Designing a minibinder against a DUF1566 domain-containing protein

The target was a DUF1566 domain-containing protein from Oxalobacteraceae.

Target sequence: MYNICLPMHARHKTEGAIAGERYAGVMPGHDGGASSQLFLLPGEADALSWQAALDWAAARGACLPTRSELALLHANLPHAFPDAWYWSSEADAILPRMAWSHDFDNGTQYNFRKTYSGRACAVRQVDVAPSAAAPIPLQQGERYAGLILGTDRAPDYHLLLQPGEFELECQTWQAASAWAASLGHSLPDRREQTLLYATLKDAFRPNWYWSCEPGDIEDEAWCKDFDTGVSYQNAREFDGYARCVRRVFA

Starting binder sequence: MILEKRKIEFKGKDAYELAIRQEDYEKVEKIIDKYPNVPVRTRRDPDNNVVIDIIVTAEQLKEIE

In silico complex, binder last:
Amino acid sequence: MYNICLPMHARHKTEGAIAGERYAGVMPGHDGGASSQLFLLPGEADALSWQAALDWAAARGACLPTRSELALLHANLPHAFPDAWYWSSEADAILPRMAWSHDFDNGTQYNFRKTYSGRACAVRQVDVAPSAAAPIPLQQGERYAGLILGTDRAPDYHLLLQPGEFELECQTWQAASAWAASLGHSLPDRREQTLLYATLKDAFRPNWYWSCEPGDIEDEAWCKDFDTGVSYQNAREFDGYARCVRRVFA
Amino acid sequence: MILEKRKIEFKGKDAYELAIRQEDYEKVEKIIDKYPNVPVRTRRDPDNNVVIDIIVTAEQLKEIE
């Protein structure tokens, strides 16, 4: 059994926030390291080069978010952003003239030349003190993806990716949904897929995976391409990959 | 020069996603360098080779092909 030390209370979004900041949830720690709470600072900038975006965030005593943090912001605070791309803090290690971005329209993460004009937001991380955290027991083979913030009357919950052996066959949407249900689990929704893409991308093939959401068009359902990050609709009779998630409510 | 070409919808418009070998990217870069905000993405294929994906319009594609 493996425990993750997370905040005992995600009950009040403003705890730990400086005036005007919005709570965005928990970023998991690396290799048993401490998790952190993420806060979105008020305000944003546009028309900045990558270096200018880094400097702008630093001038505010904050950071440009990582790709993972942008995905968490997309999953938990989608209404704080226009359908546009934002700079991340991450340069491309292969193409040094490029830096990564996140597009709040459809979840795609691409990079652009550092000299291009882009939008920026700023975040602040607050480490989760061990005394303020409660462990979340993981079942064998589960991986922790992060915290999904509830809306209105819905509680917050922790998202757990189920072991990978359930992705061995491509399935139609109905078959994939039934398969997940037969195991007592479900396919992830689009918000959950966005979080999974950001924090557990290495657990997925670079291919598309069904979500649990029926599409806007009859006989289609939503899916996410875990190579590019894009969310889109496919015909339900197509064979796609599937993974299950388990939710642990606060 | 182009390993794969896929017609896609990008931001509500028709576009093309091109997969380019790392060694060919410098030539493609010179062609697209004049356009603003061409999305790029680096990845590794199953043989661990670097592949670079770009998203271009039909007009930009004509210049590359």
């Amino acid at each position: 059994m493996y425990n993750i030390c997370l905040p005992m209370h995600a009950r009040h979004k403003t705890e730990g926030a400086i005036a005007g900041e919005r709570y965005a949830g928990v970023m998991p720690g690396h290799d048993g390291g401490a998790s952190s709470q993420l806060f979105l600072l008020p305000g944003e900038a546009d028309a900045l080069s990558w270096q200018a975006a880094l400097d702008w965030a630093a001038a505010r005593g904050a950071c440009l978010p990582t790709r993972s943090e942008l995905a968490l912001l997309h999953a938990n605070l989608p209404h704080a952003f226009p359908d546009a791309w934002y700079w991340s803090s991450e340069a491309d290690a292969i193409l040094p003239r490029m830096a990564w971005s996140h597009d709040f329209d459809n979840g795609t993460q691409y990079n652009f030349r550092k000299t291009y004009s882009g939008r920026a937001c700023a975040v602040r991380q607050v480490d989760v003190a061990p005394s303020a955290a409660a462990p979340i027991p993981l079942q064998q083979g589960e991986r922790y993806a992060g915290l999904i913030l509830g809306t209105d009357r819905a509680p917050d919950y922790h998202l757990l990716l189920q072991p990978g052996e359930f992705e061995l066959e491509c399935q139609t949407w109905q078959a994939a949904s039934a398969w997940a249900a037969s195991l007592g689990h479900s396919l992830p929704d689009r918000r959950e897929q966005t979080l999974l893409y950001a924090t557990l991308k290495d657990a997925f093939r670079p291919n598309w995976y069904w979500s649990c959401e029926p599409g806007d068009i009859e006989d289609e359902a939503w899916c996410k391409d875990f190579d590019t990050g894009v969310s889109y609709q496919n015909a339900r009779e197509f064979d796609g990959y599937a993974r299950c998630v388990r939710r642990v409510f606060a | 020069m182009i390993l794969e070409k896929r017609k896609i919808e990008f931001k509500g418009k028709d576009a093309y996603e091109l997969a380019i070998r790392q060694e060919d990217y410098e030539k493609v870069e010179k062609i697209i360098d004049k356009y603003p905000n061409v999305p790029v993405r680096t990845r590794r294929d199953p043989d661990n080779n670097v592949v670079i994906d770009i998203i271009v319009t039909a007009e930009q594609l004509k210049e590359i092909e």

All structures and binding changes described here were predicted by computation, not observed in experiments.

The first trial was V40A, and its predicted outcome was no real change in affinity. In the binder's third strand, V40 had packed against target M98 and N111 and formed a backbone-to-backbone hydrogen bond with N111. Alanine lost the packing but kept the bond, which suggested that the valine's bulk was dispensable. The starting sequence remained the working design.

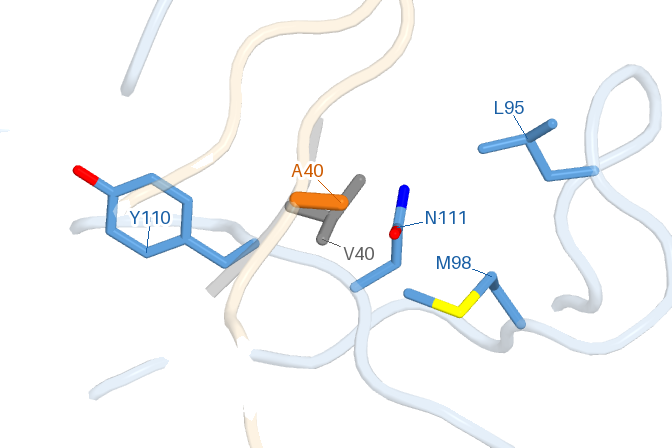
V40A near target L95, M98, Y110 and N111, with the old side chain in gray, the new one in orange and target residues in blue. Each close-up shows one of several predicted models, with close polar atoms joined by dashes; the discussion ignores those that don't recur across predictions.

Judged against the working design, I52V conferred essentially no change in predicted binding. Isoleucine and valine both rested against target L95 from the binder's fourth strand, so the shorter branched side chain apparently sufficed. The replacement was not kept.

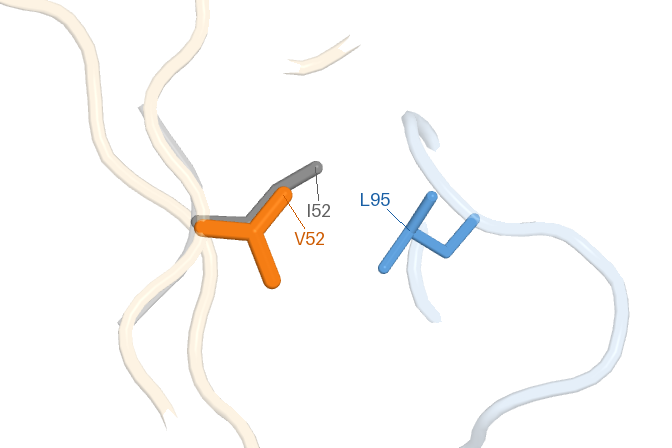
I52V beside target L95.

For the P36E variant, the predicted strength of binding grew. Both proline and glutamate at this loop position only grazed target Y116. Elsewhere, binder D33 gained a backbone hydrogen bond with target R113, while binder E29 lost its salt bridge to R113 and binder R41 lost packing and a hydrogen bond with target D227. These mixed changes did not explain the gain. P36E entered the working design.

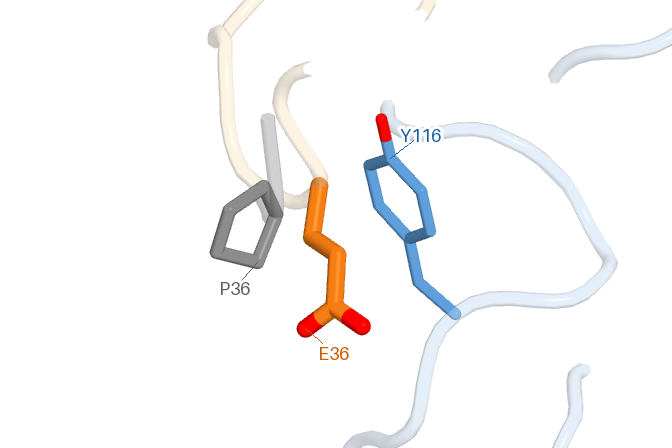
P36E beside target Y116.

Following F10L, predicted affinity decreased. In the working design, F10 of the binder's first strand lay against target Y110, whereas leucine made no lasting contact with the target. The larger aromatic ring was probably needed to reach the tyrosine, and F10 stayed.

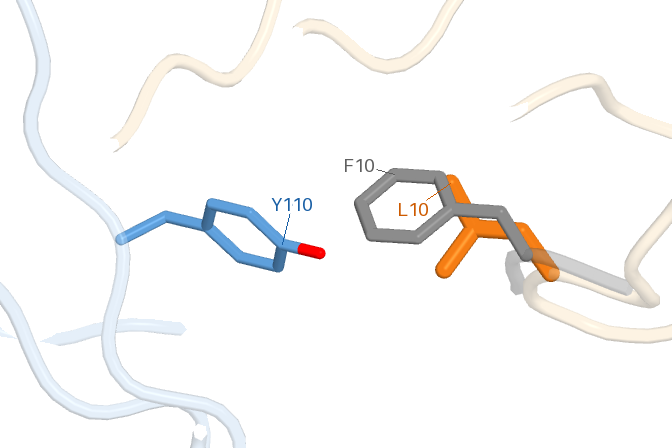
F10L beside target Y110.

Next came Y25A, with a predicted gain of affinity. Alanine gave up the packing that tyrosine had made from the binder's first helix onto target L95. However, binder I32 now packed against target M98 and R113, and binder K11 gained a salt bridge to target D105, although binder D33 lost its backbone hydrogen bond with R113. Removing the bulky ring may have let the helix settle more favorably. Y25A joined P36E in the working design.

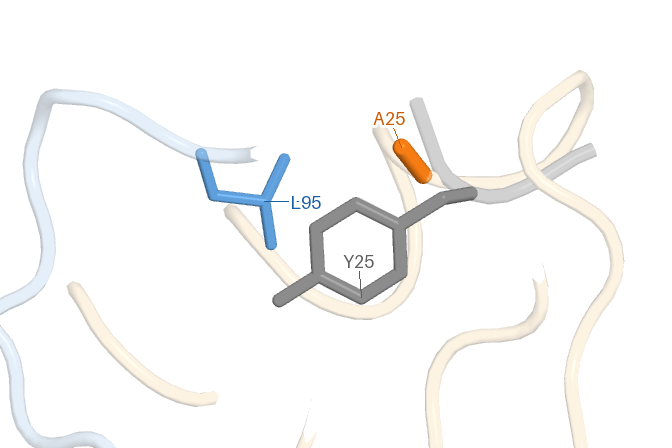
Y25A beside target L95.

Compared with this working design, V40N conferred diminished binding in the prediction. Asparagine kept the backbone pairing with target N111 and hydrogen-bonded to it through the side chain, but no longer packed on target M98. Binder F10 also lost its contact with target Y110, and binder R41 came near the like charge of target K201. A polar amide was probably ill suited to a site beside methionine. Valine was retained.

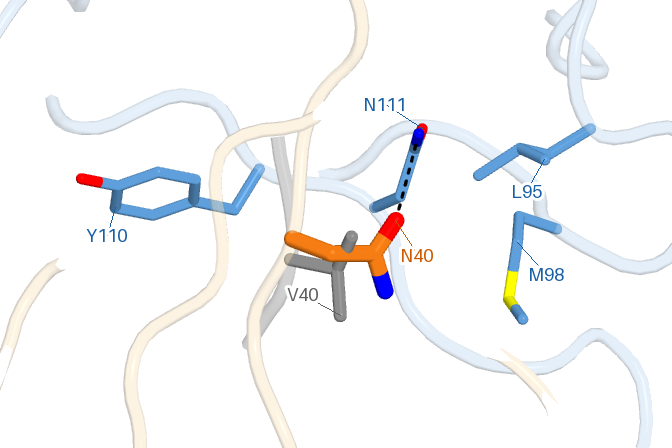
V40N near target L95, M98, Y110 and N111.

For the N37S variant, the computed strength of binding persisted. In this binder loop, asparagine only brushed target W85, F112, Y116 and S117, and serine brushed F112 and Y116. With such light contact there seemed little to lose, and the working design stayed as it was.

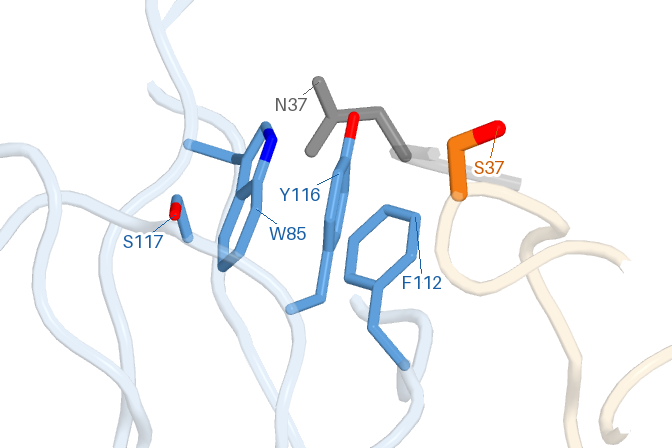
N37S near target W85, F112, Y116 and S117.

After V40S, predicted affinity decreased sharply. Serine preserved the backbone pairing and hydrogen-bonded to target N111, but lost the packing against M98 and N111. Binder E36 also lost packing on target Y116, and binder R41 a hydrogen bond to the backbone of target Q109. Alanine had shed the same packing at position 40 harmlessly, albeit in the starting design, so polarity was a likelier cause than small size. A hydroxyl gives up favorable contacts with water on entering an interface, and a new hydrogen bond need not repay that cost. V40S was discarded.

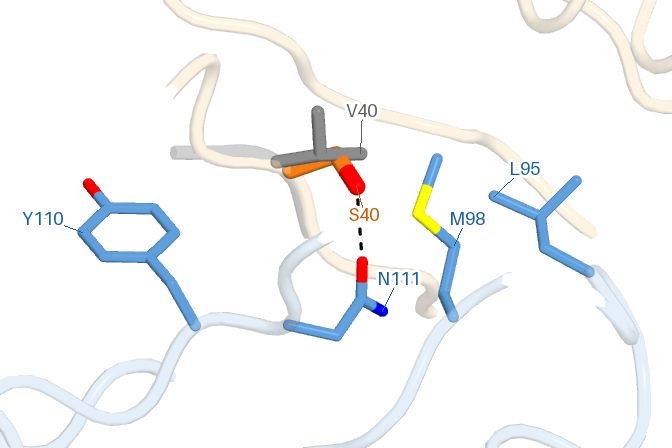
V40S near target L95, M98, Y110 and N111.

The trial of I32M gave a predicted loss of affinity. From the binder's first helix, isoleucine had packed on target M98 and R113 and made a backbone hydrogen bond with Y116. Methionine kept these contacts and also reached target F112, but binder E36 lost its packing on Y116 and binder V40 lost a hydrogen bond with target N111. The longer side chain may have displaced its neighbors. It was not adopted.

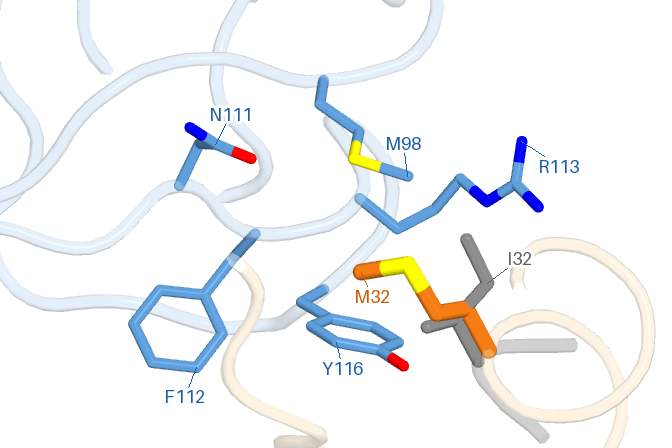
I32M near target M98, N111, F112, R113 and Y116.

Judged against the same working design, I32T conferred improved predicted binding. Threonine kept the M98 packing and the backbone bond with Y116 but no longer lay against target R113. That arginine instead gained packing from binder D33 and a backbone hydrogen bond with binder E29. Meanwhile D33 lost its salt bridge to target R97, and binder R41 its hydrogen bond to target Q109. Together with the methionine result, this suggested that a compact side chain let the helix fit better around R113. I32T was carried forward.

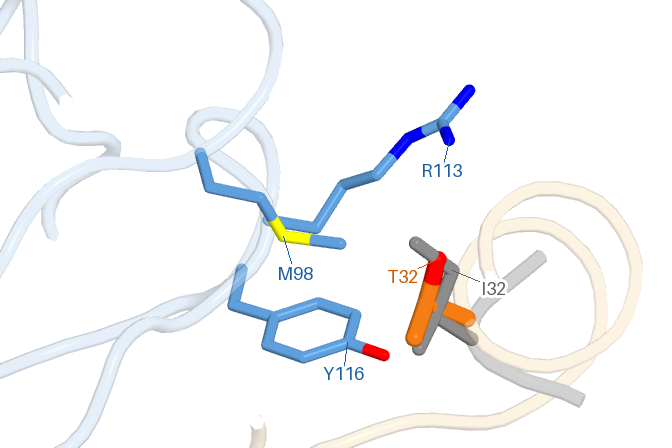
I32T near target M98, R113 and Y116.

When V40N was tried in the new working design, the predicted strength of binding shrank greatly. Asparagine again kept the backbone pairing with target N111 and lost the packing on M98. Binder R41 gained hydrogen bonds but again approached the positive charge of target K201, while binder T32 lost its bond with target Y116 and binder T42 its packing on target I94. This strengthened the inference that position 40 tolerated polar side chains poorly, and valine stayed.

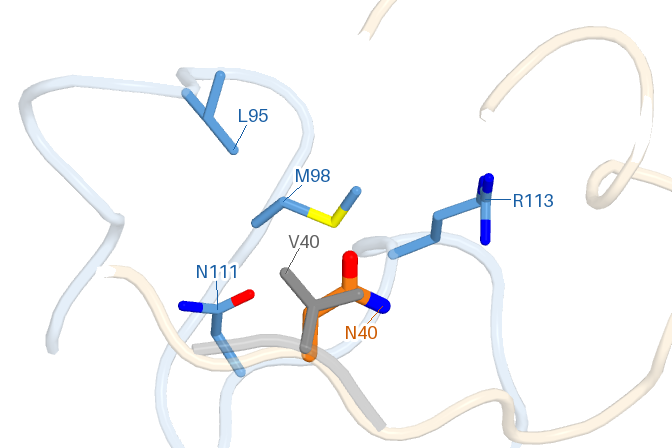
V40N near target L95, M98, N111 and R113.

With N37S now made in this working design, predicted affinity was maintained. Serine packed on target Y116, which asparagine had only skimmed, and binder E36 gained contacts with target R113 and T115. However, binder T32 and Y35 lost their backbone hydrogen bonds with Y116. Gains and losses apparently balanced, and the replacement was not kept.

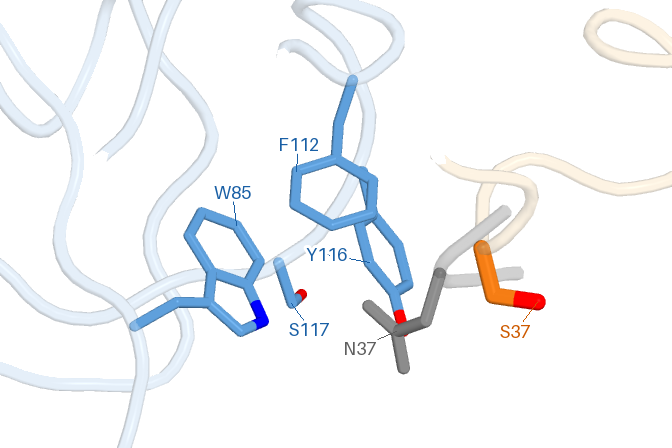
N37S near target W85, F112, Y116 and S117.

For K30E, the predicted outcome was an essentially unchanged affinity. Neither lysine nor glutamate at this position in the binder's first helix held a contact with the target, which probably explains why reversing the charge mattered so little. K30 remained.

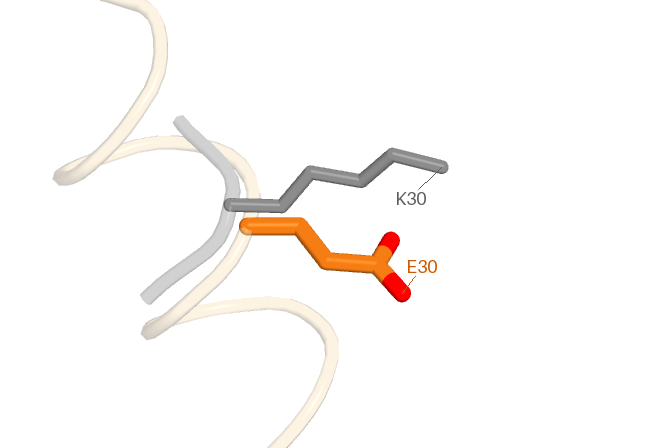
K30E, with no target residue near enough to be drawn.

Relative to the working design, R6E conferred no appreciable change in modelled binding. This position in the binder's first strand made no persistent target contact with either charge, so it had no evident partner to attract or repel. R6 remained.

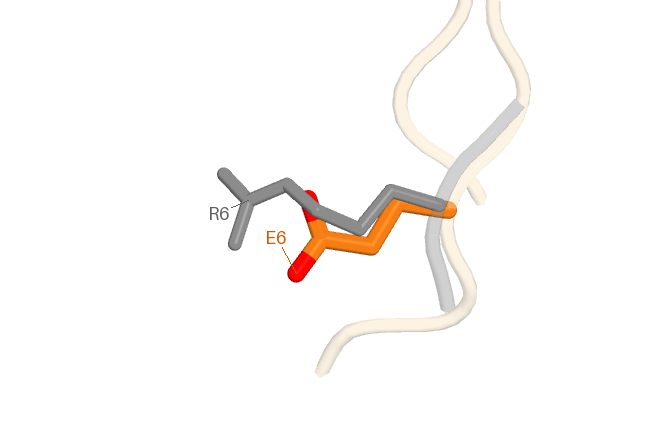
R6E, with no target residue near enough to be drawn.

For the A25L variant, the predicted strength of binding held steady. Leucine packed on target L95, which alanine had hardly reached. Binder D33 regained its salt bridge to target R97, but the contacts that E29 and D33 had gained at target R113 with I32T were lost. Neither tyrosine nor leucine had outdone alanine, so touching L95 from this position seemed to bring no net benefit. Alanine was retained.

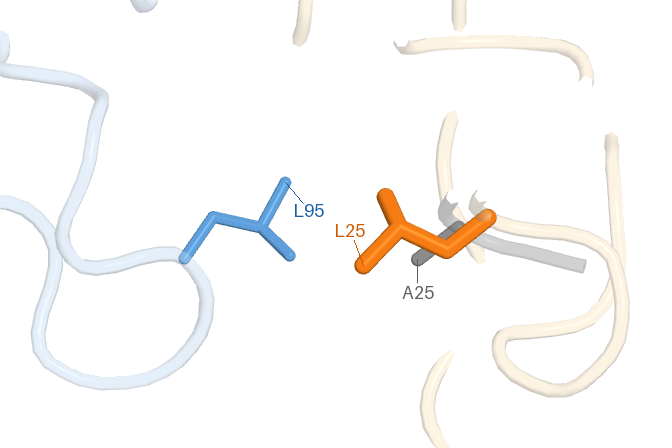
A25L beside target L95.

The best design overall carried Y25A/I32T/P36E. It was predicted to bind far better than the starting design, and its modelled interface was a confident one.

Final binder sequence: MILEKRKIEFKGKDAYELAIRQEDAEKVEKITDKYENVPVRTRRDPDNNVVIDIIVTAEQLKEIE

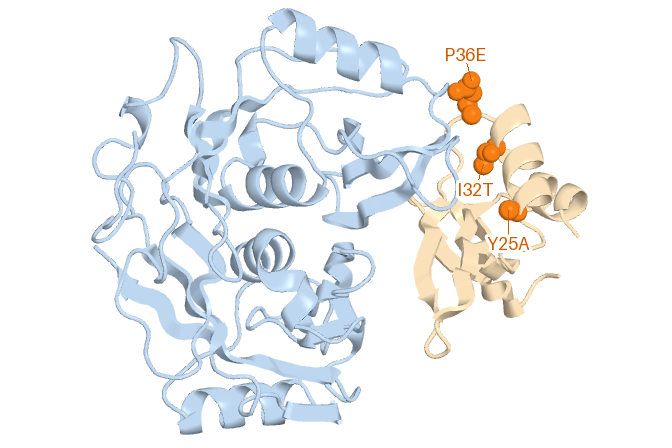
The final complex, with the target in pale blue, the binder in pale orange and the side chains that differ from the start as orange spheres.

The predictions favor a binder that pairs its backbone with target N111 at position 40 and places a small nonpolar side chain there, valine or, as tested in the starting design, alanine. They favor a compact threonine at binder position 32 against target M98, alanine at 25, glutamate over proline at 36 for reasons that remain unclear, and phenylalanine over leucine at 10, although its contact with target Y110 was not a steady feature of the final model. At 52, either isoleucine or valine can cover target L95.

The rest of the modelled interface was not tested by replacement. It uses acidic binder E29 and D33 against target R97 and R113, basic binder K11 against target D103 and D105, and binder R41 against target D227 and W100. Binder P39 and I55 pack on target Y110, V50 on target I94, and T42 on the target loop from D92 to L95, while binder Y35 makes a backbone hydrogen bond with target Y116.

The predictions disfavor serine or asparagine at binder position 40, methionine at 32 and tyrosine at 25, and they offer little reward for serine at 37 or for charge reversals at 6 and 30.